Student: The target is a putative chorismate pyruvate-lyase from Methylopumilus, and the binder is a nanobody; residues are numbered sequentially along each chain.
Target sequence: MSWLLSPPVQGNKLSWLMEEGSLTERLKKEFDDVKVEVVYEGAYLLDKSFYMREVFLKSNDSPKVFARTLVKKEDLQEVWSSLKNLGDQSLATILFNSPEIKKISVFYKELFLDDSIFAHINALSPIHQKSLWARRSSWEKQGTYLELLEIFL
Starting nanobody: QVQLQESGGGSVQAGGSLKLSCAASGRSLSDYDMGWFRQAPGQDREFVATILMNGMTAYADSVKGRFTISRDNAKNTGYLQMNSLKPEDTAVYYCAASDHFGDFTPESVNYWGQGTQVTVSS

Modelled complex:
Amino acid sequence: MSWLLSPPVQGNKLSWLMEEGSLTERLKKEFDDVKVEVVYEGAYLLDKSFYMREVFLKSNDSPKVFARTLVKKEDLQEVWSSLKNLGDQSLATILFNSPEIKKISVFYKELFLDDSIFAHINALSPIHQKSLWARRSSWEKQGTYLELLEIFL
Amino acid sequence: QVQLQESGGGSVQAGGSLKLSCAASGRSLSDYDMGWFRQAPGQDREFVATILMNGMTAYADSVKGRFTISRDNAKNTGYLQMNSLKPEDTAVYYCAASDHFGDFTPESVNYWGQGTQVTVSS
């Protein structure tokens, strides 16, 4: 199944997938004690050309969103350098507080256990659903790109 | 289902150049991350380069600065420009496509091409 321009879902699930603002701020409006837990940050093992950051957005220690951020390692030195100092702060603090950052595309996919990212997340935090919806967005700053994958738990 | 067909392979002397093409049919390549792997006799498939859906690229250290990956979504075709070729670049080159977001390993590749031979002689 390939990535879709529109998710074939309705109701509350669609509302979350189509959220154009900060997921962290939306979570804070609807849930208590929202925190970012960083589970991996560093060079991407496969090709070492990417910097990867993986987090859970949690409410009361219950995972609500898994997010993976990818940027080219060379872009981390200058254009996306704020990622290095983000710590346990939300990526939204970078993406939505800078007018020169633009979202240029968004795609959606339903994930199942045979998707490697589903299995990866399940090993980190057990998944109880049969499938999960993912959102993949591309963001641009000064001719460089950030890829963001968000998986709704 | 996507069918991938490589072309542009052949023999060249060290220091020469080749450009590989990967024509896709069945579905739009724009829905996939794509890349190239290579395999020398008796070796596992080795990552060479990838270009993500948004155009971000990455290269194996052994080819960085010499190889350039690109794609033309209007022609449904990916490319690998190979410059300053060395005898150790000799291999069968495979085009690959994946929809597993950034997980570009042989295990996560959805579609493989048939491969094209590149031979670099001293």
């Amino acid at each position: 199944m390939s990535w879709l321009l529109s998710p074939p879902v309705q109701g509350n699930k669609l509302s979350w997938l189509m959220e154009e603002g900060s997921l962290t701020e939306r979570l804070k409006k609807e849930f208590d004690d929202v925190k970012v837990e960083v589970v991996y940050e560093g060079a991407y093992l496969l090709d070492k050309s990417f910097y990867m950051r993986e987090v859970f957005l949690k409410s009361n220690d219950s995972p609500k969103v898994f997010a993976r951020t990818l940027v080219k390692k060379e872009d981390l030195q200058e254009v996306w350098s704020s990622l290095k100092n983000l710590g346990d702060q939300s990526l939204a603090t970078i993406l939505f507080n800078s007018p020169e950052i633009k979202k240029i595309s968004v795609f959606y996919k339903e994930l199942f256990l045979d998707d490697s990212i589903f299995a990866h997340i399940n090993a980190l935090s057990p998944i109880h659903q049969k499938s999960l919806w993912a959102r993949r967005s591309s963001w641009e700053k000064q001719g460089t790109y950030l890829e963001l994958l968000e998986i709704f738990l | 289902q996507v069918q991938l067909q490589e072309s542009g392979g052949g023999s060249v002397q060290a220091g020469g150049s080749l450009k590989l093409s990967c024509a896709a049919s069945g579905r739009s390549l724009s829905d996939y991350d794509m890349g190239w792997f290579r395999q020398a006799p008796g070796q596992d498939r080795e990552f060479v380069a990838t270009i993500l859906m948004n155009g971000m690229t990455a290269y194996a250290d052994s080819v960085k600065g010499r190889f350039t990956i690109s794609r033309d979504n209007a022609k449904n075709t990916g490319y690998l420009q190979m410059n300053s070729l060395k005898p150790e670049d000799t291999a069968v080159y495979y085009c690959a496509a994946s929809d597993h977001f950034g997980d570009f390993t042989p295990e996560s590749v959805n579609y493989w091409g048939q491969g094209t031979q590149v031979t670099v002689s001293s």

Tutor: Every structure and every change in binding discussed here comes from a structure prediction model's own judgement of the interface, and none of it was measured in a lab.

Student: Trial 1 makes A58H + H100K. What happens when a CDR2 alanine and a CDR3 histidine are replaced together?

Tutor: Predicted affinity decreases sharply, so the starting design remains the best design so far. In it, the binder's Ala58 packs on the target's Phe50, while His100 hydrogen-bonds to and packs on the target's Asp115. The model can't place the variant reliably against the target, so there are no new contacts to read. A lysine near an aspartate looks reasonable on charge alone, and nothing here shows which substitution does the harm.

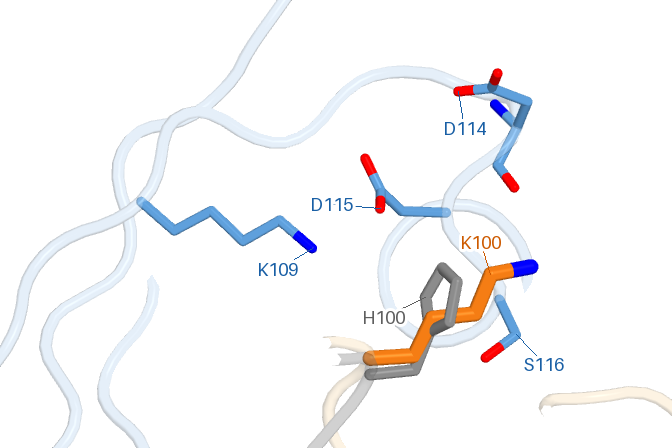
H100K laid onto the earlier design's pose, with the old side chain in gray, the new one in orange and the target's Lys109, Asp114, Asp115 and Ser116 in blue. The close-ups each come from a single predicted structure, whose polar contacts are dashed; the discussion ignores those that don't recur across predictions.

Student: Trial 2 also works in CDR2, with A58M + Y59K. What do these two neighbours do?

Tutor: Together they make a better predicted binder, and both are carried forward. Ala58 reaches only the target's Phe50; Met58 packs on Phe50, Tyr44 and Asp47. Tyr59 hardly meets the target, whereas Lys59 forms a hydrogen bond to Asp47 through its backbone. Elsewhere, the binder's Lys64 gains a salt bridge with Asp47, though Leu52 no longer packs on Phe50. A plausible reason for the gain is that methionine's longer nonpolar side chain covers more of the target's surface, but the pair was not separated.

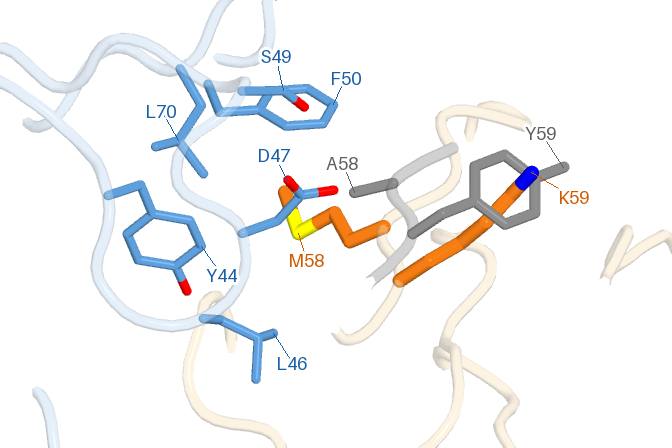
A58M and Y59K, with the target's Tyr44, Leu46, Asp47, Ser49, Phe50 and Leu70.

Student: Trial 3 moves to CDR1: Y32T + D33N. What do the old side chains do there, and what replaces them?

Tutor: This is a large predicted loss, and neither substitution is kept. Tyr32 packs on the target's Ser2, and Asp33 forms a salt bridge with the target's Arg136. Thr32 has no steady contact, and Asn33 only grazes Arg136. Asparagine is close to aspartate in size but carries no charge, so the missing salt bridge probably matters, although the change at 32 may contribute.

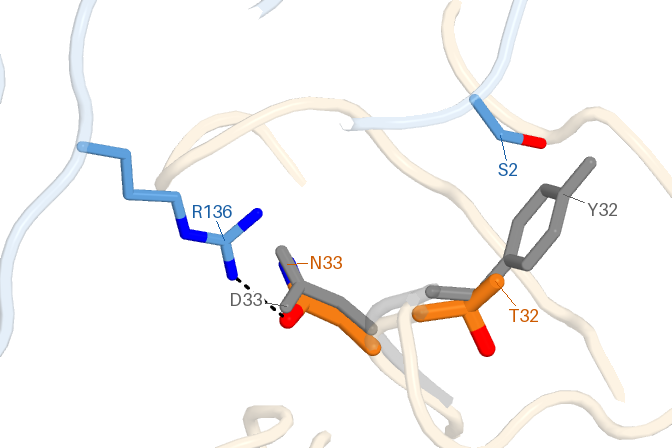
Y32T and D33N, with the target's Ser2 and Arg136.

Student: Trial 4 is N54H + K59H, both in CDR2. Does histidine suit either place?

Tutor: The pair is predicted to weaken binding, so Asn54 and Lys59 stay. Asn54 hydrogen-bonds to the target's Ser138 and Glu147. His54 keeps the bond to Glu147 and packs on Arg136, Ser138 and Glu147, but loses the one to Ser138. Position 59 keeps its backbone hydrogen bond to Asp47. The binder's Asp61 now sits close to Asp47, and that repulsion between like charges may be part of the cost.

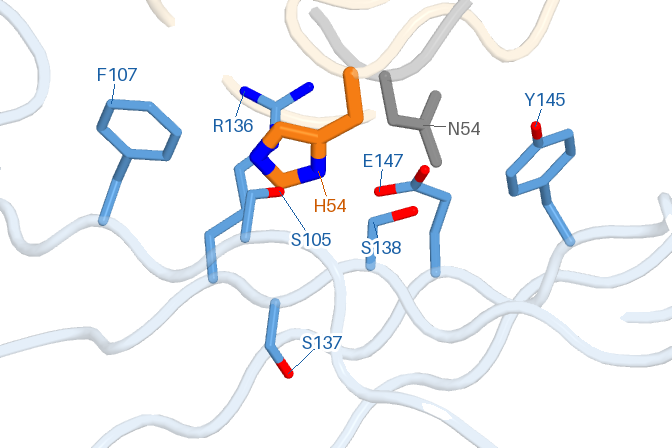
N54H, with the target's Ser105, Phe107, Arg136, Ser137, Ser138, Tyr145 and Glu147.

Student: Trial 5 tries the same two positions with N54W + K59N. What does a much larger side chain at 54 do?

Tutor: Predicted affinity falls by a large margin, and the best design so far is unchanged. Yet Trp54 retains the hydrogen bonds to the target's Ser138 and Glu147, and adds packing on Tyr145 and Glu147. Asn59 still makes the backbone hydrogen bond to Asp47. The listed contacts therefore don't explain the drop; they only show that more contact at 54 is not enough to secure a gain.

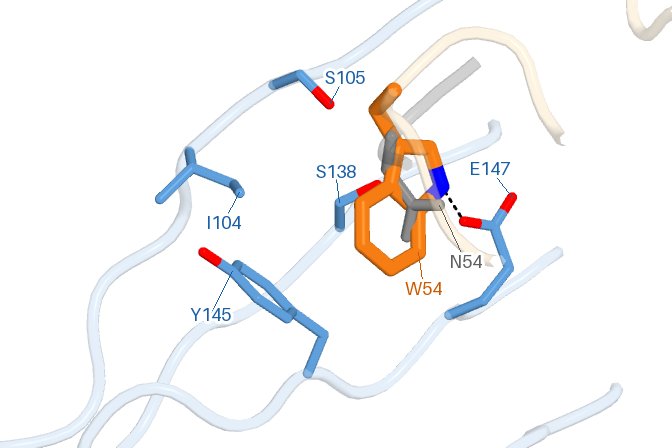
N54W, with the target's Ile104, Ser105, Ser138, Tyr145 and Glu147.

Student: Trial 6 combines D33N in CDR1 with F101L in CDR3. How do the contacts shift?

Tutor: The result is a poorer predicted binder, so Asp33 and Phe101 remain. Asn33 makes no steady contact, which again costs the salt bridge with the target's Arg136. Phe101 packs on Trp3, Arg68, Leu70, Arg136, Glu147 and Leu149. Leu101 holds on to Trp3 and Leu149 and picks up Leu111 and Ile117, but leaves the others. Losing an ionic contact and an aromatic ring may both count, and this trial can't divide the blame.

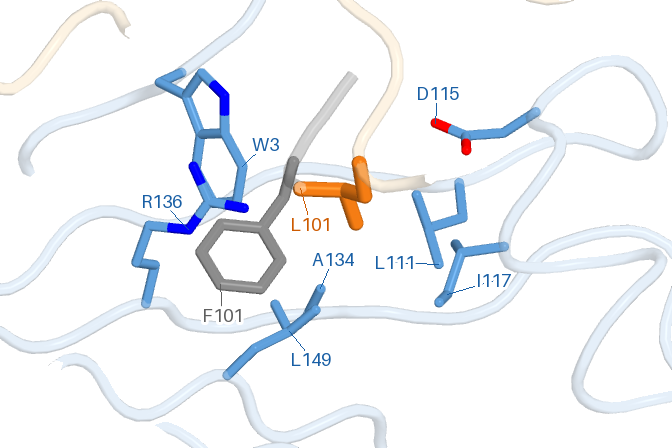
F101L, with the target's Trp3, Leu111, Asp115, Ile117, Ala134, Arg136 and Leu149.

Student: Trial 7 changes three residues: R27G + D99L + D103N. What is at stake at each?

Tutor: Binding is predicted to weaken greatly, and all three are dropped. In CDR1, Arg27 hydrogen-bonds to the target's Ser2; Gly27 has no steady contact. In CDR3, Asp99 forms a salt bridge with the target's Lys109, plus backbone hydrogen bonds to Trp3 and Lys109. Leu99 keeps only the backbone bond to Trp3, along with some packing. Asn103 still hydrogen-bonds to Ser116 but no longer packs on it. Leucine cannot pair with lysine's charge, which is a likely part of the loss.

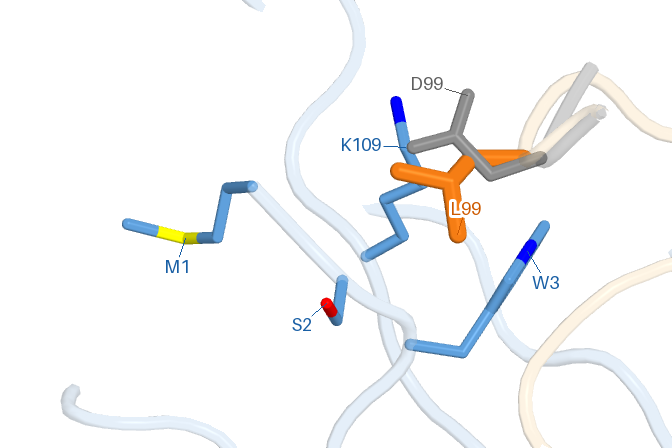
D99L, with the target's Met1, Ser2, Trp3 and Lys109.

Student: Trial 8 stays in CDR3 with D103V + F104A. What do those residues contribute beforehand?

Tutor: Asp103 and Phe104 both stay, because the double change brings a large predicted loss. Asp103 hydrogen-bonds to and packs on the target's Ser116, while Phe104 makes only slight contact with Leu46. The variant has no trustworthy modelled pose, so its contacts can't be compared. Valine's side chain cannot hydrogen-bond to the serine, which may matter.

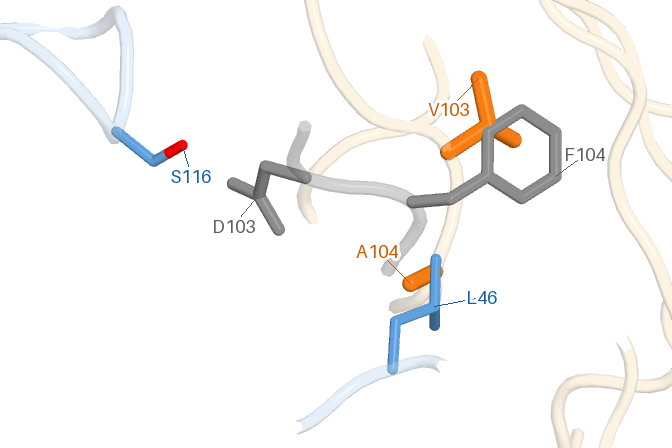
D103V and F104A laid onto the earlier design's pose, with the target's Leu46 and Ser116.

Student: Trial 9 pairs M53V in CDR2 with D103L in CDR3. Is another nonpolar side chain at 103 any different?

Tutor: It is a far poorer predicted binder, and Met53 and Asp103 are retained. Met53 packs on the target's Trp3, Phe107 and Arg136, and Asp103 holds Ser116. Once more the model finds no dependable placement. Leucine, like valine, gives up the side-chain hydrogen bond, but shortening Met53 could be equally to blame.

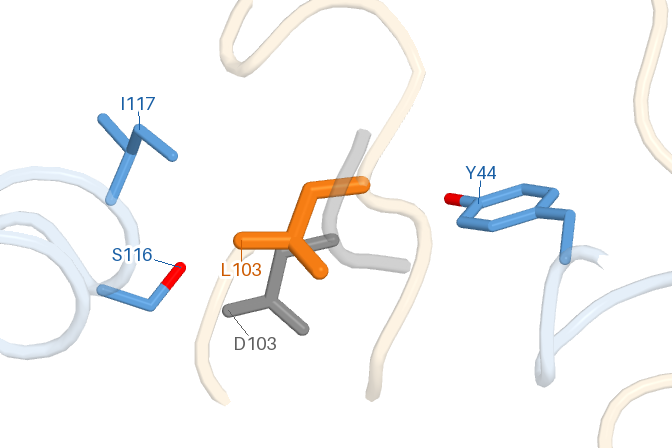
D103L, with the target's Tyr44, Ser116 and Ile117.

Student: Trial 10 alters CDR1 at three points: R27K + D31L + D33W. What becomes of the contacts?

Tutor: Predicted affinity drops heavily, so CDR1 stays as it was. Arg27 and Asp31 each hydrogen-bond to the target's Ser2, and neither Lys27 nor Leu31 does. Leu31 packs on Trp3 and Phe107 instead. Trp33 has only light contact with Tyr44, Leu46 and Arg136, where Asp33 had its salt bridge. Tryptophan is large but uncharged, so it can't replace that ionic pairing; this probably hurts, though three changes are mixed.

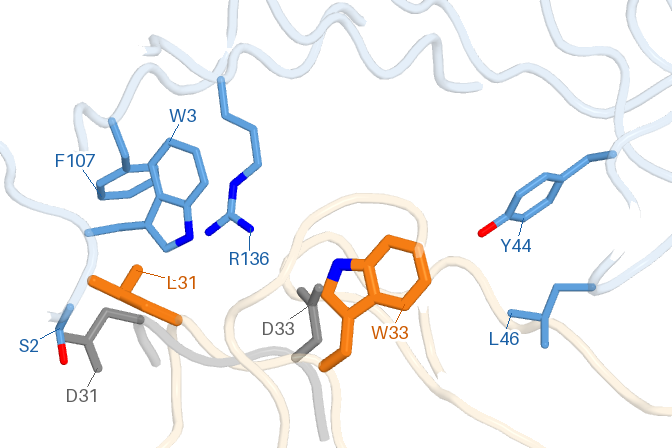
D31L and D33W, with the target's Ser2, Trp3, Tyr44, Leu46, Phe107 and Arg136.

Student: Trial 11 makes H100D + F101Y in CDR3. Isn't Asp100 being placed near an acidic residue?

Tutor: It is, and yet the pair is predicted to strengthen binding; both substitutions are carried forward. His100 has only loose contacts by this stage. Asp100 sits near the target's Asp115, a like charge, but its side chain hydrogen-bonds to Ser116, to both backbone and side chain, and packs there too. Tyr101 keeps Trp3, Arg68, Arg136 and Leu149, while giving up Leu70 and Glu147. The new hydrogen bonds may outweigh the repulsion, but the share owed to Tyr101 is unknown.

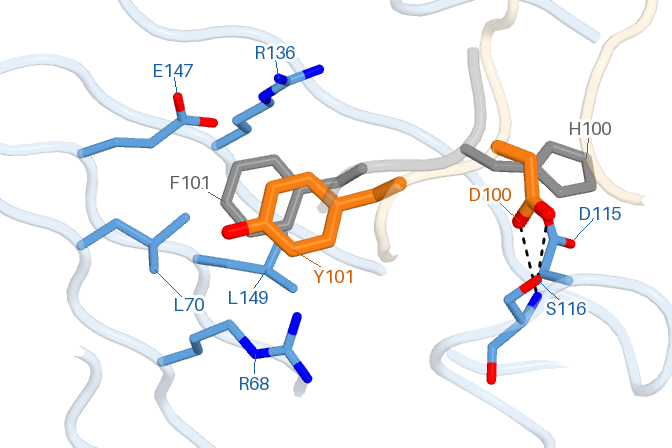
H100D and F101Y, with the target's Arg68, Leu70, Asp115, Ser116, Arg136, Glu147 and Leu149.

Student: Trial 12 is Y32H + T50I + N54T. Which of these meets the target?

Tutor: Mainly position 54, and the trio yields a predicted gain, so all three are carried forward. Thr54 packs on the target's Ser138 and Glu147 and hydrogen-bonds to Glu147, though Asn54's bond to Ser138 goes. His32 touches Ser2 more lightly than Tyr32 did, and residue 50 barely meets Leu46 either way. Threonine is compact and can still hydrogen-bond, which may suit this spot, but the gain belongs to the set.

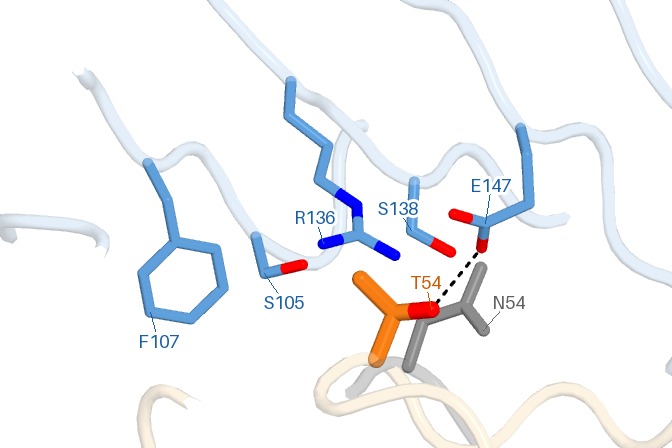
N54T, with the target's Ser105, Phe107, Arg136, Ser138 and Glu147.

Student: Trial 13 tests L52V + Y101H. Can histidine stand in for the tyrosine?

Tutor: Not by this prediction: the loss is large, and Leu52 and Tyr101 stay. Tyr101 packs on the target's Trp3, Arg68, Ile117, Arg136 and Leu149. His101 adds a hydrogen bond to Arg136 but no longer packs on Arg68 or Ile117. Position 52 has only slight contact before and after. Histidine's smaller, more polar ring probably covers this patch less well.

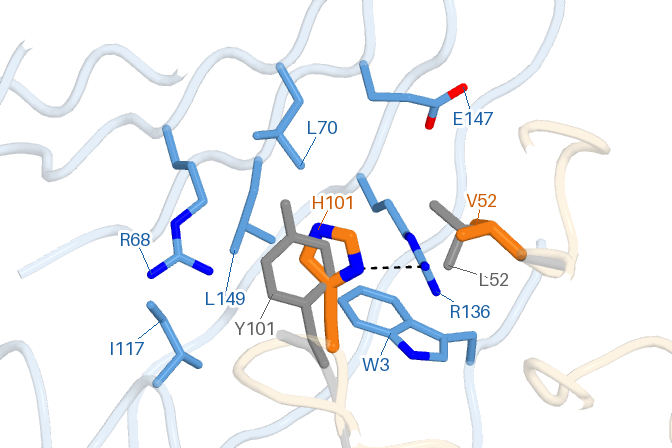
L52V and Y101H, with the target's Trp3, Arg68, Leu70, Ile117, Arg136, Glu147 and Leu149.

Student: Trial 14 combines T54P with F104K. What does each new side chain do?

Tutor: Predicted affinity decreases, and Thr54 and Phe104 are kept. Pro54 still packs on the target's Ser138 but loses both the packing on and the hydrogen bond to Glu147. Lys104 actually gains packing on Leu46. Proline's side chain cannot hydrogen-bond, a likely contributor, though the lysine is not cleared.

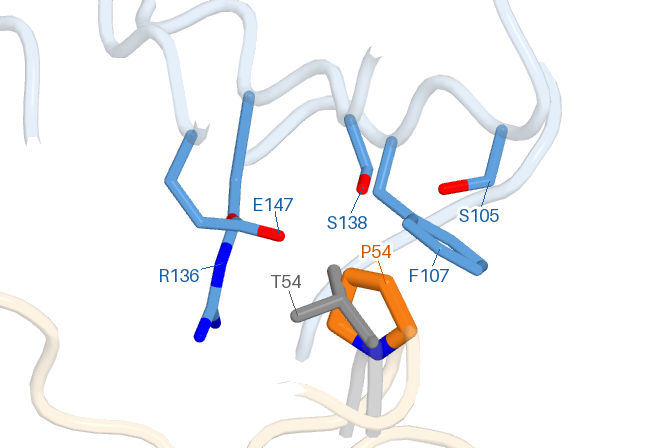
T54P, with the target's Ser105, Phe107, Arg136, Ser138 and Glu147.

Student: Trial 15 brings in bulk: D31I + D100W + G102L. Where do the big side chains go?

Tutor: Onto plenty of target surface, but the outcome is a large predicted loss and none is kept. Trp100 packs on Trp3, Lys109, Leu111, Ile117, Ala134 and Leu149, and Leu102 on Tyr44, Arg68 and Ile117. In exchange, Asp100's hydrogen bonds to Ser116 and Gly102's backbone bond to Tyr44 disappear, and Ile31 barely reaches Ser2. Nonpolar contact may not repay the lost polar bonds.

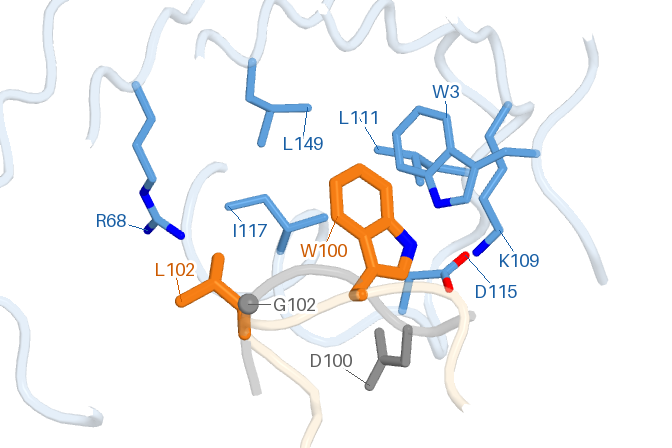
D100W and G102L, with the target's Trp3, Arg68, Lys109, Leu111, Asp115, Ile117 and Leu149.

Student: Trial 16 trims the same loop with D100A + Y101L. What is left?

Tutor: Less, and it is a poorer predicted binder, so Asp100 and Tyr101 remain. Ala100 just brushes the target's Lys109, with nothing holding Ser116. Leu101 packs on Trp3, Ile117 and Leu149, but not on Arg68 or Arg136. Alanine's inability to hydrogen-bond through its side chain fits the loss, as does leucine's lack of an aromatic ring.

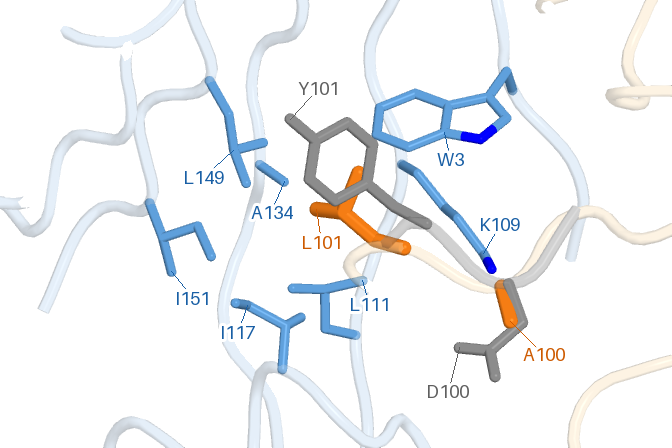
D100A and Y101L, with the target's Trp3, Lys109, Leu111, Ile117, Ala134, Leu149 and Ile151.

Student: Trial 17 puts acids at both positions: Y101D + G102E. Could Asp101 pair with the target's Arg136?

Tutor: No such pairing appears, and predicted affinity decreases greatly, leaving the best design so far in place. Asp101 packs only on Trp3 and Leu149. Glu102 keeps the backbone hydrogen bond to Tyr44. A small, charged side chain is probably a poor match for a patch that tyrosine covers broadly.

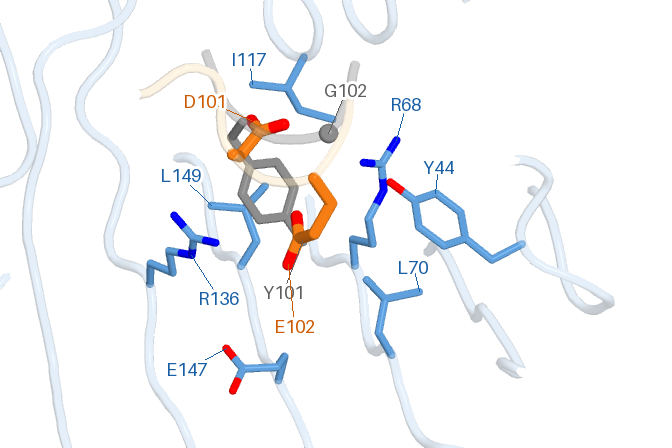
Y101D and G102E, with the target's Tyr44, Arg68, Leu70, Ile117, Arg136, Glu147 and Leu149.

Student: Which design finishes best, then?

Tutor: The one from trial 12, carrying A58M + Y59K + H100D + F101Y + Y32H + T50I + N54T. It is predicted to bind far better than the start.
Final sequence: QVQLQESGGGSVQAGGSLKLSCAASGRSLSDHDMGWFRQAPGQDREFVAIILMTGMTMKADSVKGRFTISRDNAKNTGYLQMNSLKPEDTAVYYCAASDDYGDFTPESVNYWGQGTQVTVSS

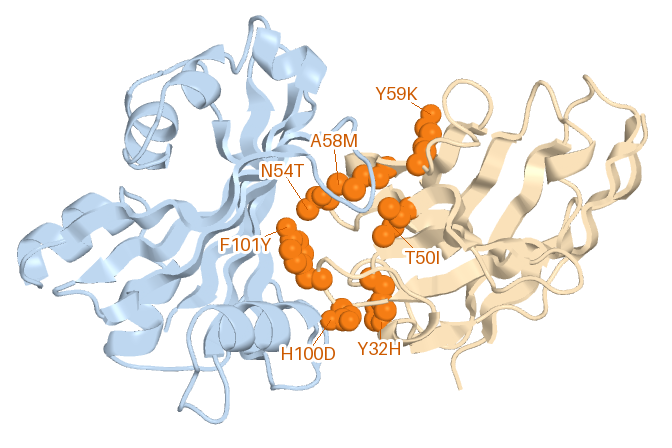
The whole final complex, with the target in pale blue, the binder in pale orange and the side chains that differ from the start as orange spheres.

Student: What does this target want from a binder?

Tutor: The predictions favor charge where the target offers a partner: Asp33 for Arg136 and Asp99 for Lys109. Every neutral replacement tried there came with a loss, though always alongside other changes. They favor Asp100 and Asp103 beside Ser116, where losing the acid never helped. Position 101 wants a broad aromatic side chain over Trp3, Arg68, Arg136 and Leu149; phenylalanine served and tyrosine came in with a gain, while leucine, histidine and aspartate all accompanied losses. In CDR2, Met58 suits Phe50 and its neighbours, Met53 covers Trp3 and Phe107, and a compact side chain able to hydrogen-bond fits position 54, near Ser138 and Glu147. Avoid trading these polar bonds for bulk: tryptophan at 54 or 100 made ample contact, yet both trials fell far behind. Since most substitutions were tested in company, these remain leanings, not rules.